Mutating a minibinder against N-(5'-phosphoribosyl)anthranilate isomerase

The target is N-(5'-phosphoribosyl)anthranilate isomerase from Tepidibacillus.

Target sequence: MKVKICGIFQEETLVELKERQIWPDYIGFVFTKSRRQVSAEQVKQWKMHIPNFVKTVGVFVNPSIEQIVEAPVDIIQLHGDETANYCQLIKDMTGKQIWKVLSVEGEELHLPYQPYLDVVDGFIFDTAGANRGGTGTKFDWGVHKETWEKIKLPILVAGGVTANDLKQLKPYSIDGVDLSSGVEVEGLKSLEKIVEVLEEARK

Starting binder: RKFTEEEIEEIREAFEKYSDLGHSERVFRSLLRFAKNFEHALELVELLREGELEQRRRRERREREGEYYAAFDRF

The two are predicted to dock like this:
């Protein structure tokens, strides 16, 4: 099971991972307005700590092409209302991998996944509320079992995910999990919680 | 070698026609690098304009509806 740790906003977290010699499969950096927001300059400097086998993901909400081109990341995660046509434009302009976030509200997606299938390189299913992004609230994973079986692209599950959820998630037709608040203590990344989820995923 | 100097100049003129969108030289270089051919490059200039205007409208709508504040703690 793949693990994405999202919302890294302190260089110390990367130094600690480096010293412990343990890494997630993906590291997410938030470029949109957030308490976890980082700049392209920060990420450029911090990437020196990150080994090449770890892929970096830039998180955006309805970005400009300028913002995307500036971000020194391997993968573009689009968490807003970006259309399939806009996703195609980004891919045509940058050659980068695109992940589209599909927000889950109740039993339904805010956006249909079908228009994106020929354009994006993967999906992230995340809990919706009145707002977009991780609320720390889980959605009903079982409702989406058949949808995940139909989608032939990589799928990550987000939305309040913690290490304790991985056993229940492993049987689903998904490729991994995306954690942000689920590895934090008082709003800061916890190396202990990051290690816990990585060990659980690799069992 | 993908483009002649005349082609690059024509693409740049089209690109700069929408200079009010604030796209930098970095975006222009990325466009030239990834465009398949001259016709595709000109198409990307128009799609870039349309895409930027659409994203500006979506960002403005989100701010008016208060979604910005609710998203602050989520990421």

Every structure here, and every effect on binding, is a computer prediction rather than a measurement.

The first variant changes the binder's Phe34 to Asn and Ala71 to Phe, and comes out about level with the start in the prediction. Phe34 lies against target Met93, Thr94 and Gly95. Asn gives up Gly95 but hydrogen bonds to the Met93 backbone, plausibly an even trade, while Phe71 only grazes the target. The start remains the running best.

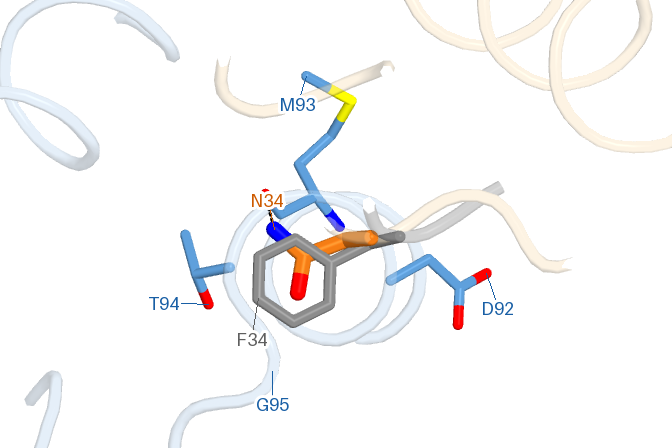
Phe34 to Asn beside target Asp92 to Gly95, with the old side chain gray, the new one orange and target residues blue. Throughout, dashed lines are the polar contacts of just the one model drawn; some don't hold up in repeat predictions, and the text doesn't count them.

Ser30 to Thr with Arg59 to Ala comes out far behind in the prediction. Ser30, in helix 2, touches target Val69 and hydrogen bonds to the Met93 backbone, and Arg59, in helix 3, bonds to the target's Asn62 backbone. Ala cannot make that side-chain bond and Thr adds a branch, but the variant has no reliable pose to show which matters.

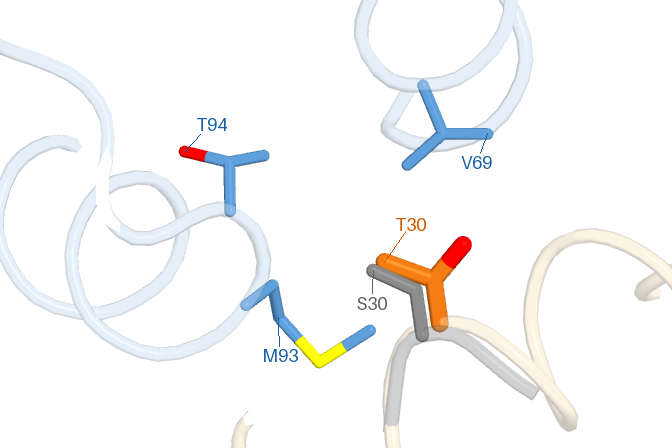
Ser30 to Thr near target Val69, Met93 and Thr94.

Leu47 to Tyr plus Phe75 to Trp ends up roughly tied, and neither is kept. Position 47 brushes target Leu89 either way. At the binder's C-terminus, Phe75 has no stable contact, whereas Trp rests against target His79, Asp126 and Ala158. That extra contact brings no net predicted gain.

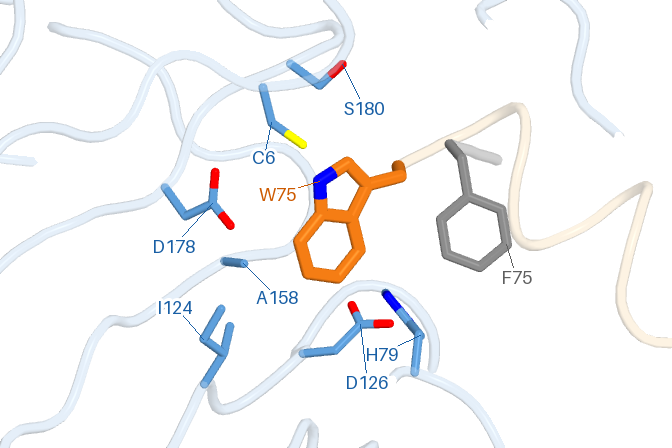
Phe75 to Trp among target Cys6, His79, Asp126 and Ala158, with the old binder overlaid on the new pose.

With Leu48 to Ala and Phe75 to His, the design comes out ahead in the prediction and becomes the running best. Position 48 exchanges its contact with target Ile65 for one with Met93. His75 touches target Ala158 and hydrogen bonds to the Gly159 backbone and, through its own backbone, to Ser181. Binder Arg59 and Asp73 also gain bonds, to the target's Pro63 backbone and Ser34 respectively. A polar ring may help anchor the tail, though the credit cannot be split between the mutations.

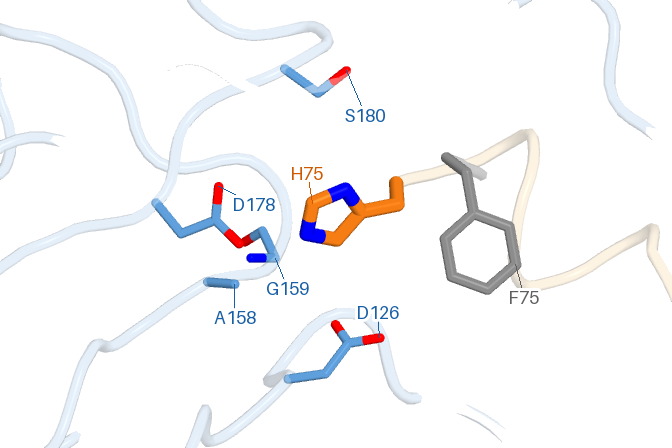
Phe75 to His near target Ala158, Gly159 and Ser180, with the old binder overlaid on the new pose.

Phe34 to Asn returns, now alongside Asp73 to Arg, and this variant comes out ahead, so both mutations join the running best. Asn34 again bonds to the target's Met93 backbone. Arg73 loses the bond Asp made to target Ser34 and finds no lasting partner, and binder His75 leaves Ala158. The contacts don't explain the gain, and since Asn34 was part of a tie earlier, it cannot simply take the credit.

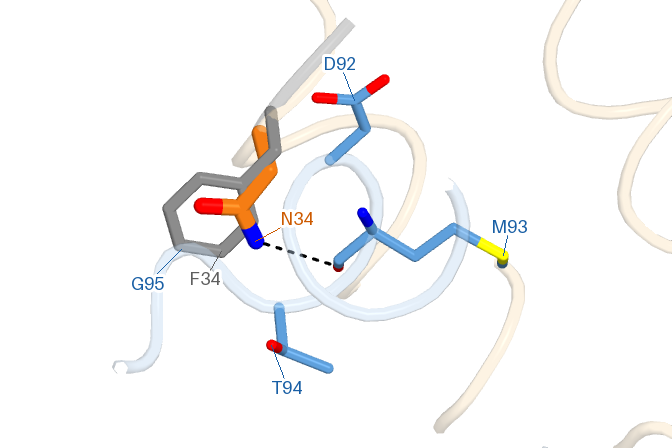
Phe34 to Asn next to target Asp92, Met93, Thr94 and Gly95.

Glu52 to Lys with Phe72 to Tyr falls far behind in the prediction. In the running best, Glu52 lies against target Ser64 and hydrogen bonds to the Ile65 backbone, while Phe72 nestles among target Val30, Thr32, Val59 and His79. Lys cannot accept a hydrogen bond as Glu does, and Tyr may push a hydroxyl into a partly greasy pocket. Both are inferences, as no dependable pose emerges.

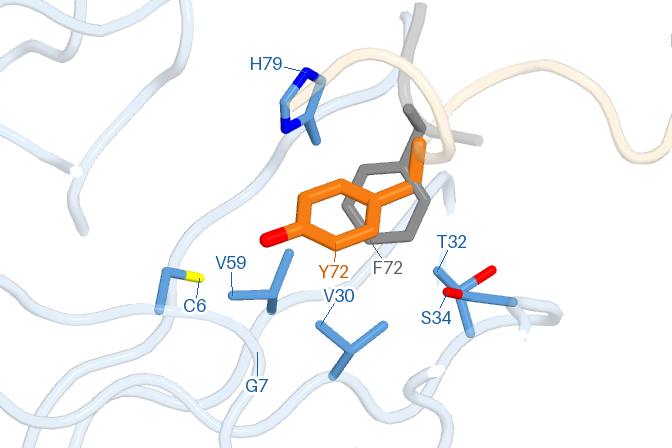
Phe72 to Tyr among target Val30, Thr32, Val59 and His79.

Leu31 to Ile and Gln55 to Gly together come out well behind. Position 31 still touches target Met93. Gln55 hydrogen bonds to target Asn62 and leans on Tyr86, but Gly keeps only a faint contact with Asn62, and binder Arg58 loses its salt bridge to target Asp81. Glycine also tends to loosen a helix, so position 55 is the likelier cause.

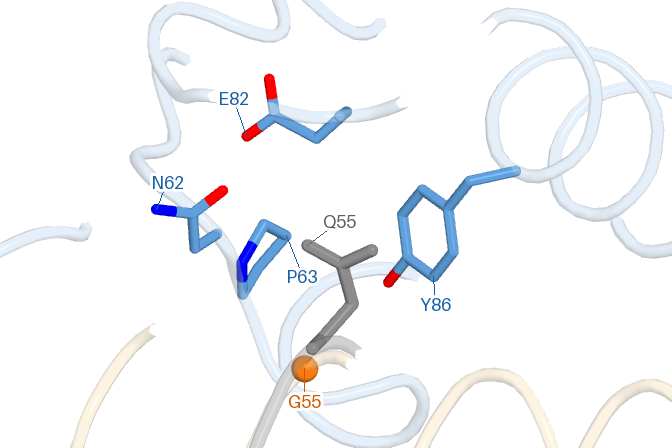
Gln55 to Gly beside target Asn62, Pro63, Glu82 and Tyr86.

The variant carrying Glu52 to Thr and Arg58 to Glu trails by a wide margin in the prediction. Thr52 loses the bond to the target's Ile65 backbone and only skims Tyr86 and Leu89. Arg58 holds target Asp81 by a salt bridge and a backbone hydrogen bond, whereas Glu58 settles against Thr83, plausibly repelled by the acid. The pose shifts, and binder Val27, His40 and Gln55 all lose contacts.

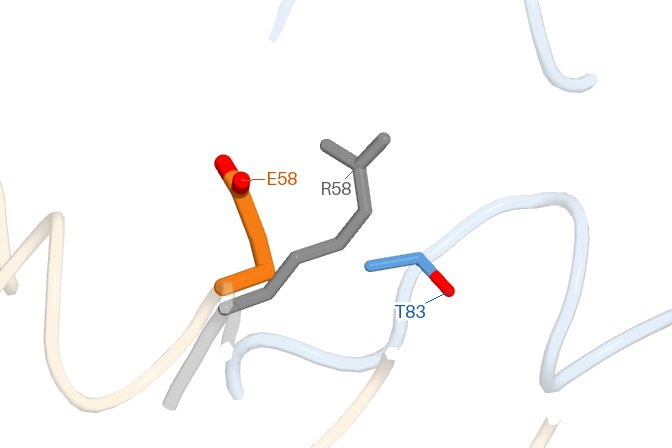
Arg58 to Glu near target Thr83, with the old binder overlaid on the new pose.

Glu52 to Leu with Gln55 to Trp also comes out far behind. Leu52 has no polar group for the target's Ile65 backbone and hardly reaches Tyr86. Trp55 spreads across target Asn62, Asp81, Glu82 and Tyr86 and bonds to the Asn62 backbone, but the binder moves, and its Arg26 loses a salt bridge to target Glu66. The local gain may come at the cost of the overall fit.

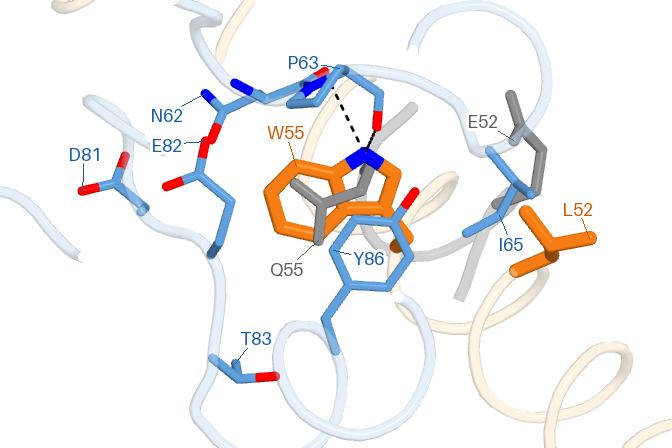
Gln55 to Trp and Glu52 to Leu near target Asn62, Ile65, Asp81 and Tyr86.

Ser30 to Tyr plus Gly51 to Val lands a long way behind in the prediction. Tyr30 touches target Val69 and Thr94 but lacks serine's bond to the Met93 backbone. Val51 presses on target Tyr86 and Leu89, which Gly only approached. The added bulk probably displaces the binder, since the pose changes and Gln55 loses its bond to target Asn62.

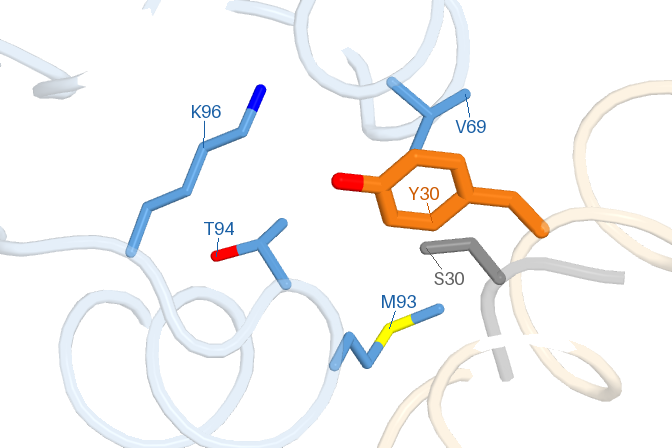
Ser30 to Tyr near target Val69, Met93, Thr94 and Lys96.

Arg59 to Lys with Arg62 to Val comes out behind. Arg59 bonds to the backbones of target Asn62 and Pro63, while Lys keeps the charge but neither bond, which suggests that arginine's broad, forked tip matters. Binder position 62 is marginal before and after. Gln55 switches its bond from target Asn62 to the Pro63 backbone.

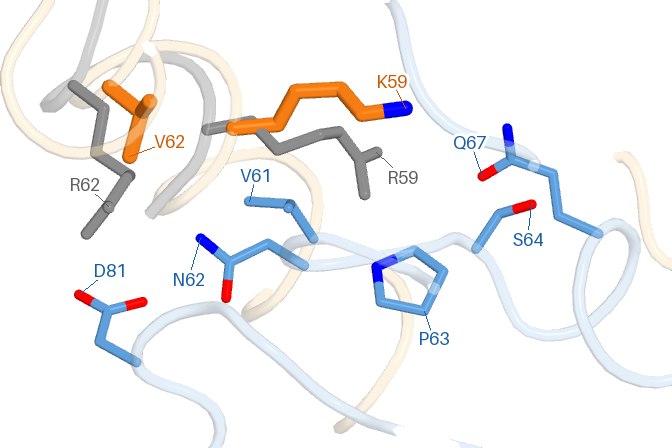
Arg59 to Lys and Arg62 to Val near target Asn62, Pro63, Gln67 and Asp81.

Val27 to Ala with Arg62 to Asn likewise finishes behind. Val27 sits against target Ile65, Glu66 and Val69, and Ala seems too short to fill this largely hydrophobic patch. Binder Ser30 and His40 lose contacts too, and Gln55 makes the same switch. The binder's new Asn62 stays peripheral, but with Arg62 replaced in both of these variants, it may contribute more than its contacts suggest.

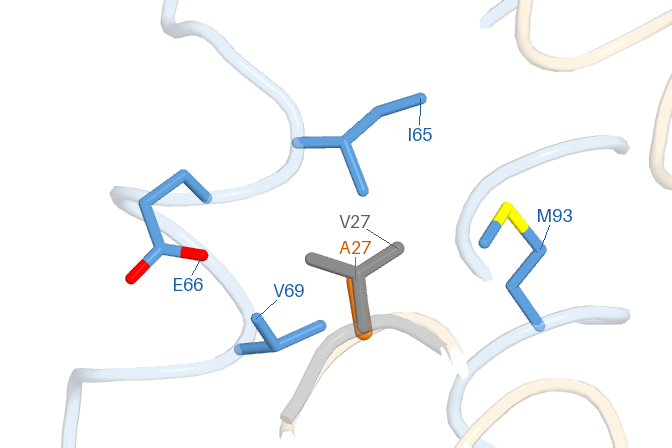
Val27 to Ala beside target Ile65, Glu66, Val69 and Met93.

Changing Gln55 to Leu and Tyr69 to Met puts the design far behind in the prediction. Binder position 69 has no consistent contact either way. Leu55 still lies against target Asn62 and Tyr86 but cannot hydrogen bond, and Arg58 lets go of target Asp81. Taken with Gly and Trp, this suggests the site needs both glutamine's size and its amide.

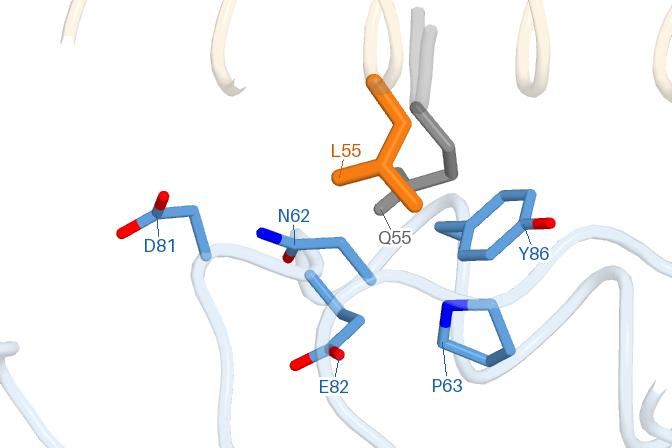
Gln55 to Leu near target Asn62, Asp81, Glu82 and Tyr86.

Leu31 to His with Glu52 to Asn comes out far behind. His31 still meets target Met93, and Asn52 keeps the Ile65 backbone bond, so that bond alone is not enough. Binder Ser24 and Arg26 lose their polar links to target Glu66, and Val27 leaves Ile65. A polar ring against methionine, or the shorter, uncharged Asn, could be unsettling this patch.

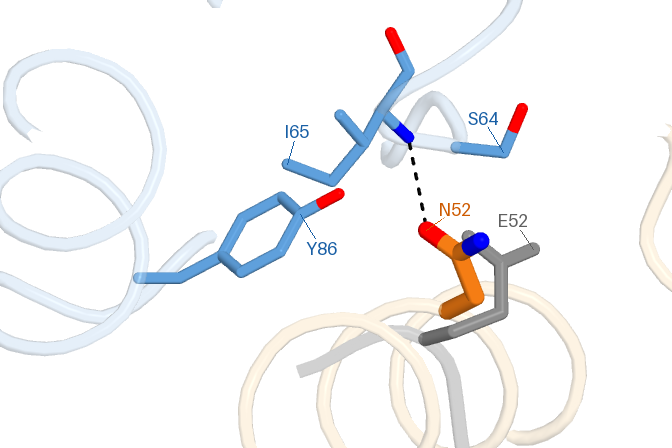
Glu52 to Asn near target Ser64, Ile65 and Tyr86.

Ser30 to Gln with Ala71 to Met ends up behind in the prediction. Gln30 bonds to the backbones of target Met93 and Thr94, and Met71 reaches target His79, while binder His40 loses target Asp92. The new contacts don't account for the drop, although every larger residue tried at position 30 belongs to a variant that falls behind.

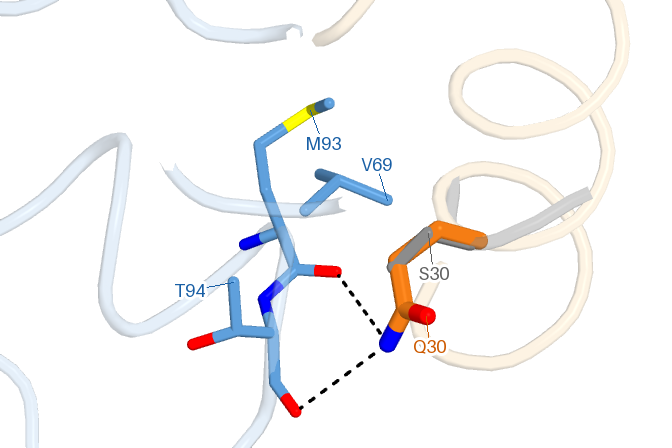
Ser30 to Gln beside target Val69, Met93 and Thr94.

Tyr18 to His with His75 to Tyr comes out about even, leaving the running best unchanged. Position 18 has no regular contact in either form. His75 touches target Cys6 and Ser180 and pairs its backbone with that of Ser181. Tyr keeps Cys6, adds His79 and Ala158, and hydrogen bonds to Gln77 and Asp178, so the pocket appears to accept either polar ring.

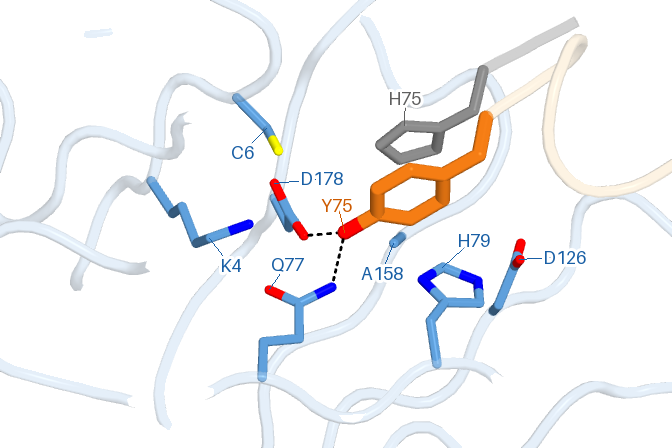
His75 to Tyr among target Cys6, Gln77, His79, Ala158 and Asp178.

The best design overall carries Phe34 to Asn, Leu48 to Ala, Asp73 to Arg and Phe75 to His. It comes out far ahead of the start in the prediction, with a confidently modelled interface.

Final binder: RKFTEEEIEEIREAFEKYSDLGHSERVFRSLLRNAKNFEHALELVELAREGELEQRRRRERREREGEYYAAFRRH

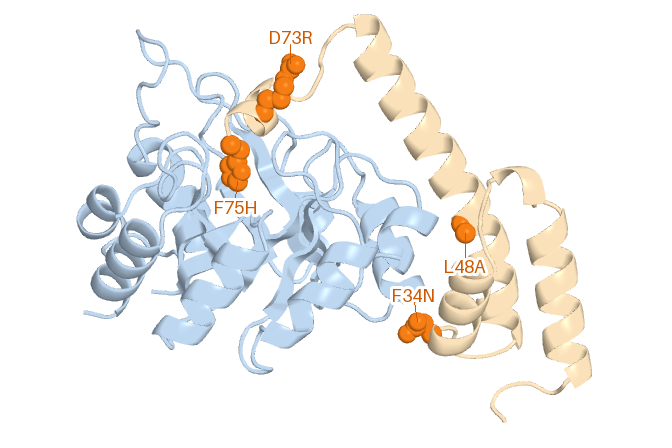
The final complex, with the target pale blue, the binder pale orange and side chains that differ from the start as orange spheres.

Because the mutations come in pairs, what the predictions favor at any one position is an inference. On helix 2, they favor hydrophobic Val27 and Leu31 against target Ile65, Val69 and Met93, with Ser24 and Arg26 engaging Glu66, and small Ser30 and polar Asn34 bonding to the Met93 backbone. On helix 3, they favor small residues at 48 and 51, Glu52 at the target's Ile65 backbone, Gln55 and Arg59 around Asn62, and positive Arg58 and Arg61 facing Asp81. Near the C-terminus, they favor Phe72 in its partly hydrophobic pocket and His or Tyr at 75.

The predictions argue against enlarging Ser30, shrinking Val27, putting an acid opposite target Asp81, or replacing Glu52, Gln55 or the arginines at 59 and 62. Extra contacts at one position are a poor guide when the rest of the binder loses its fit.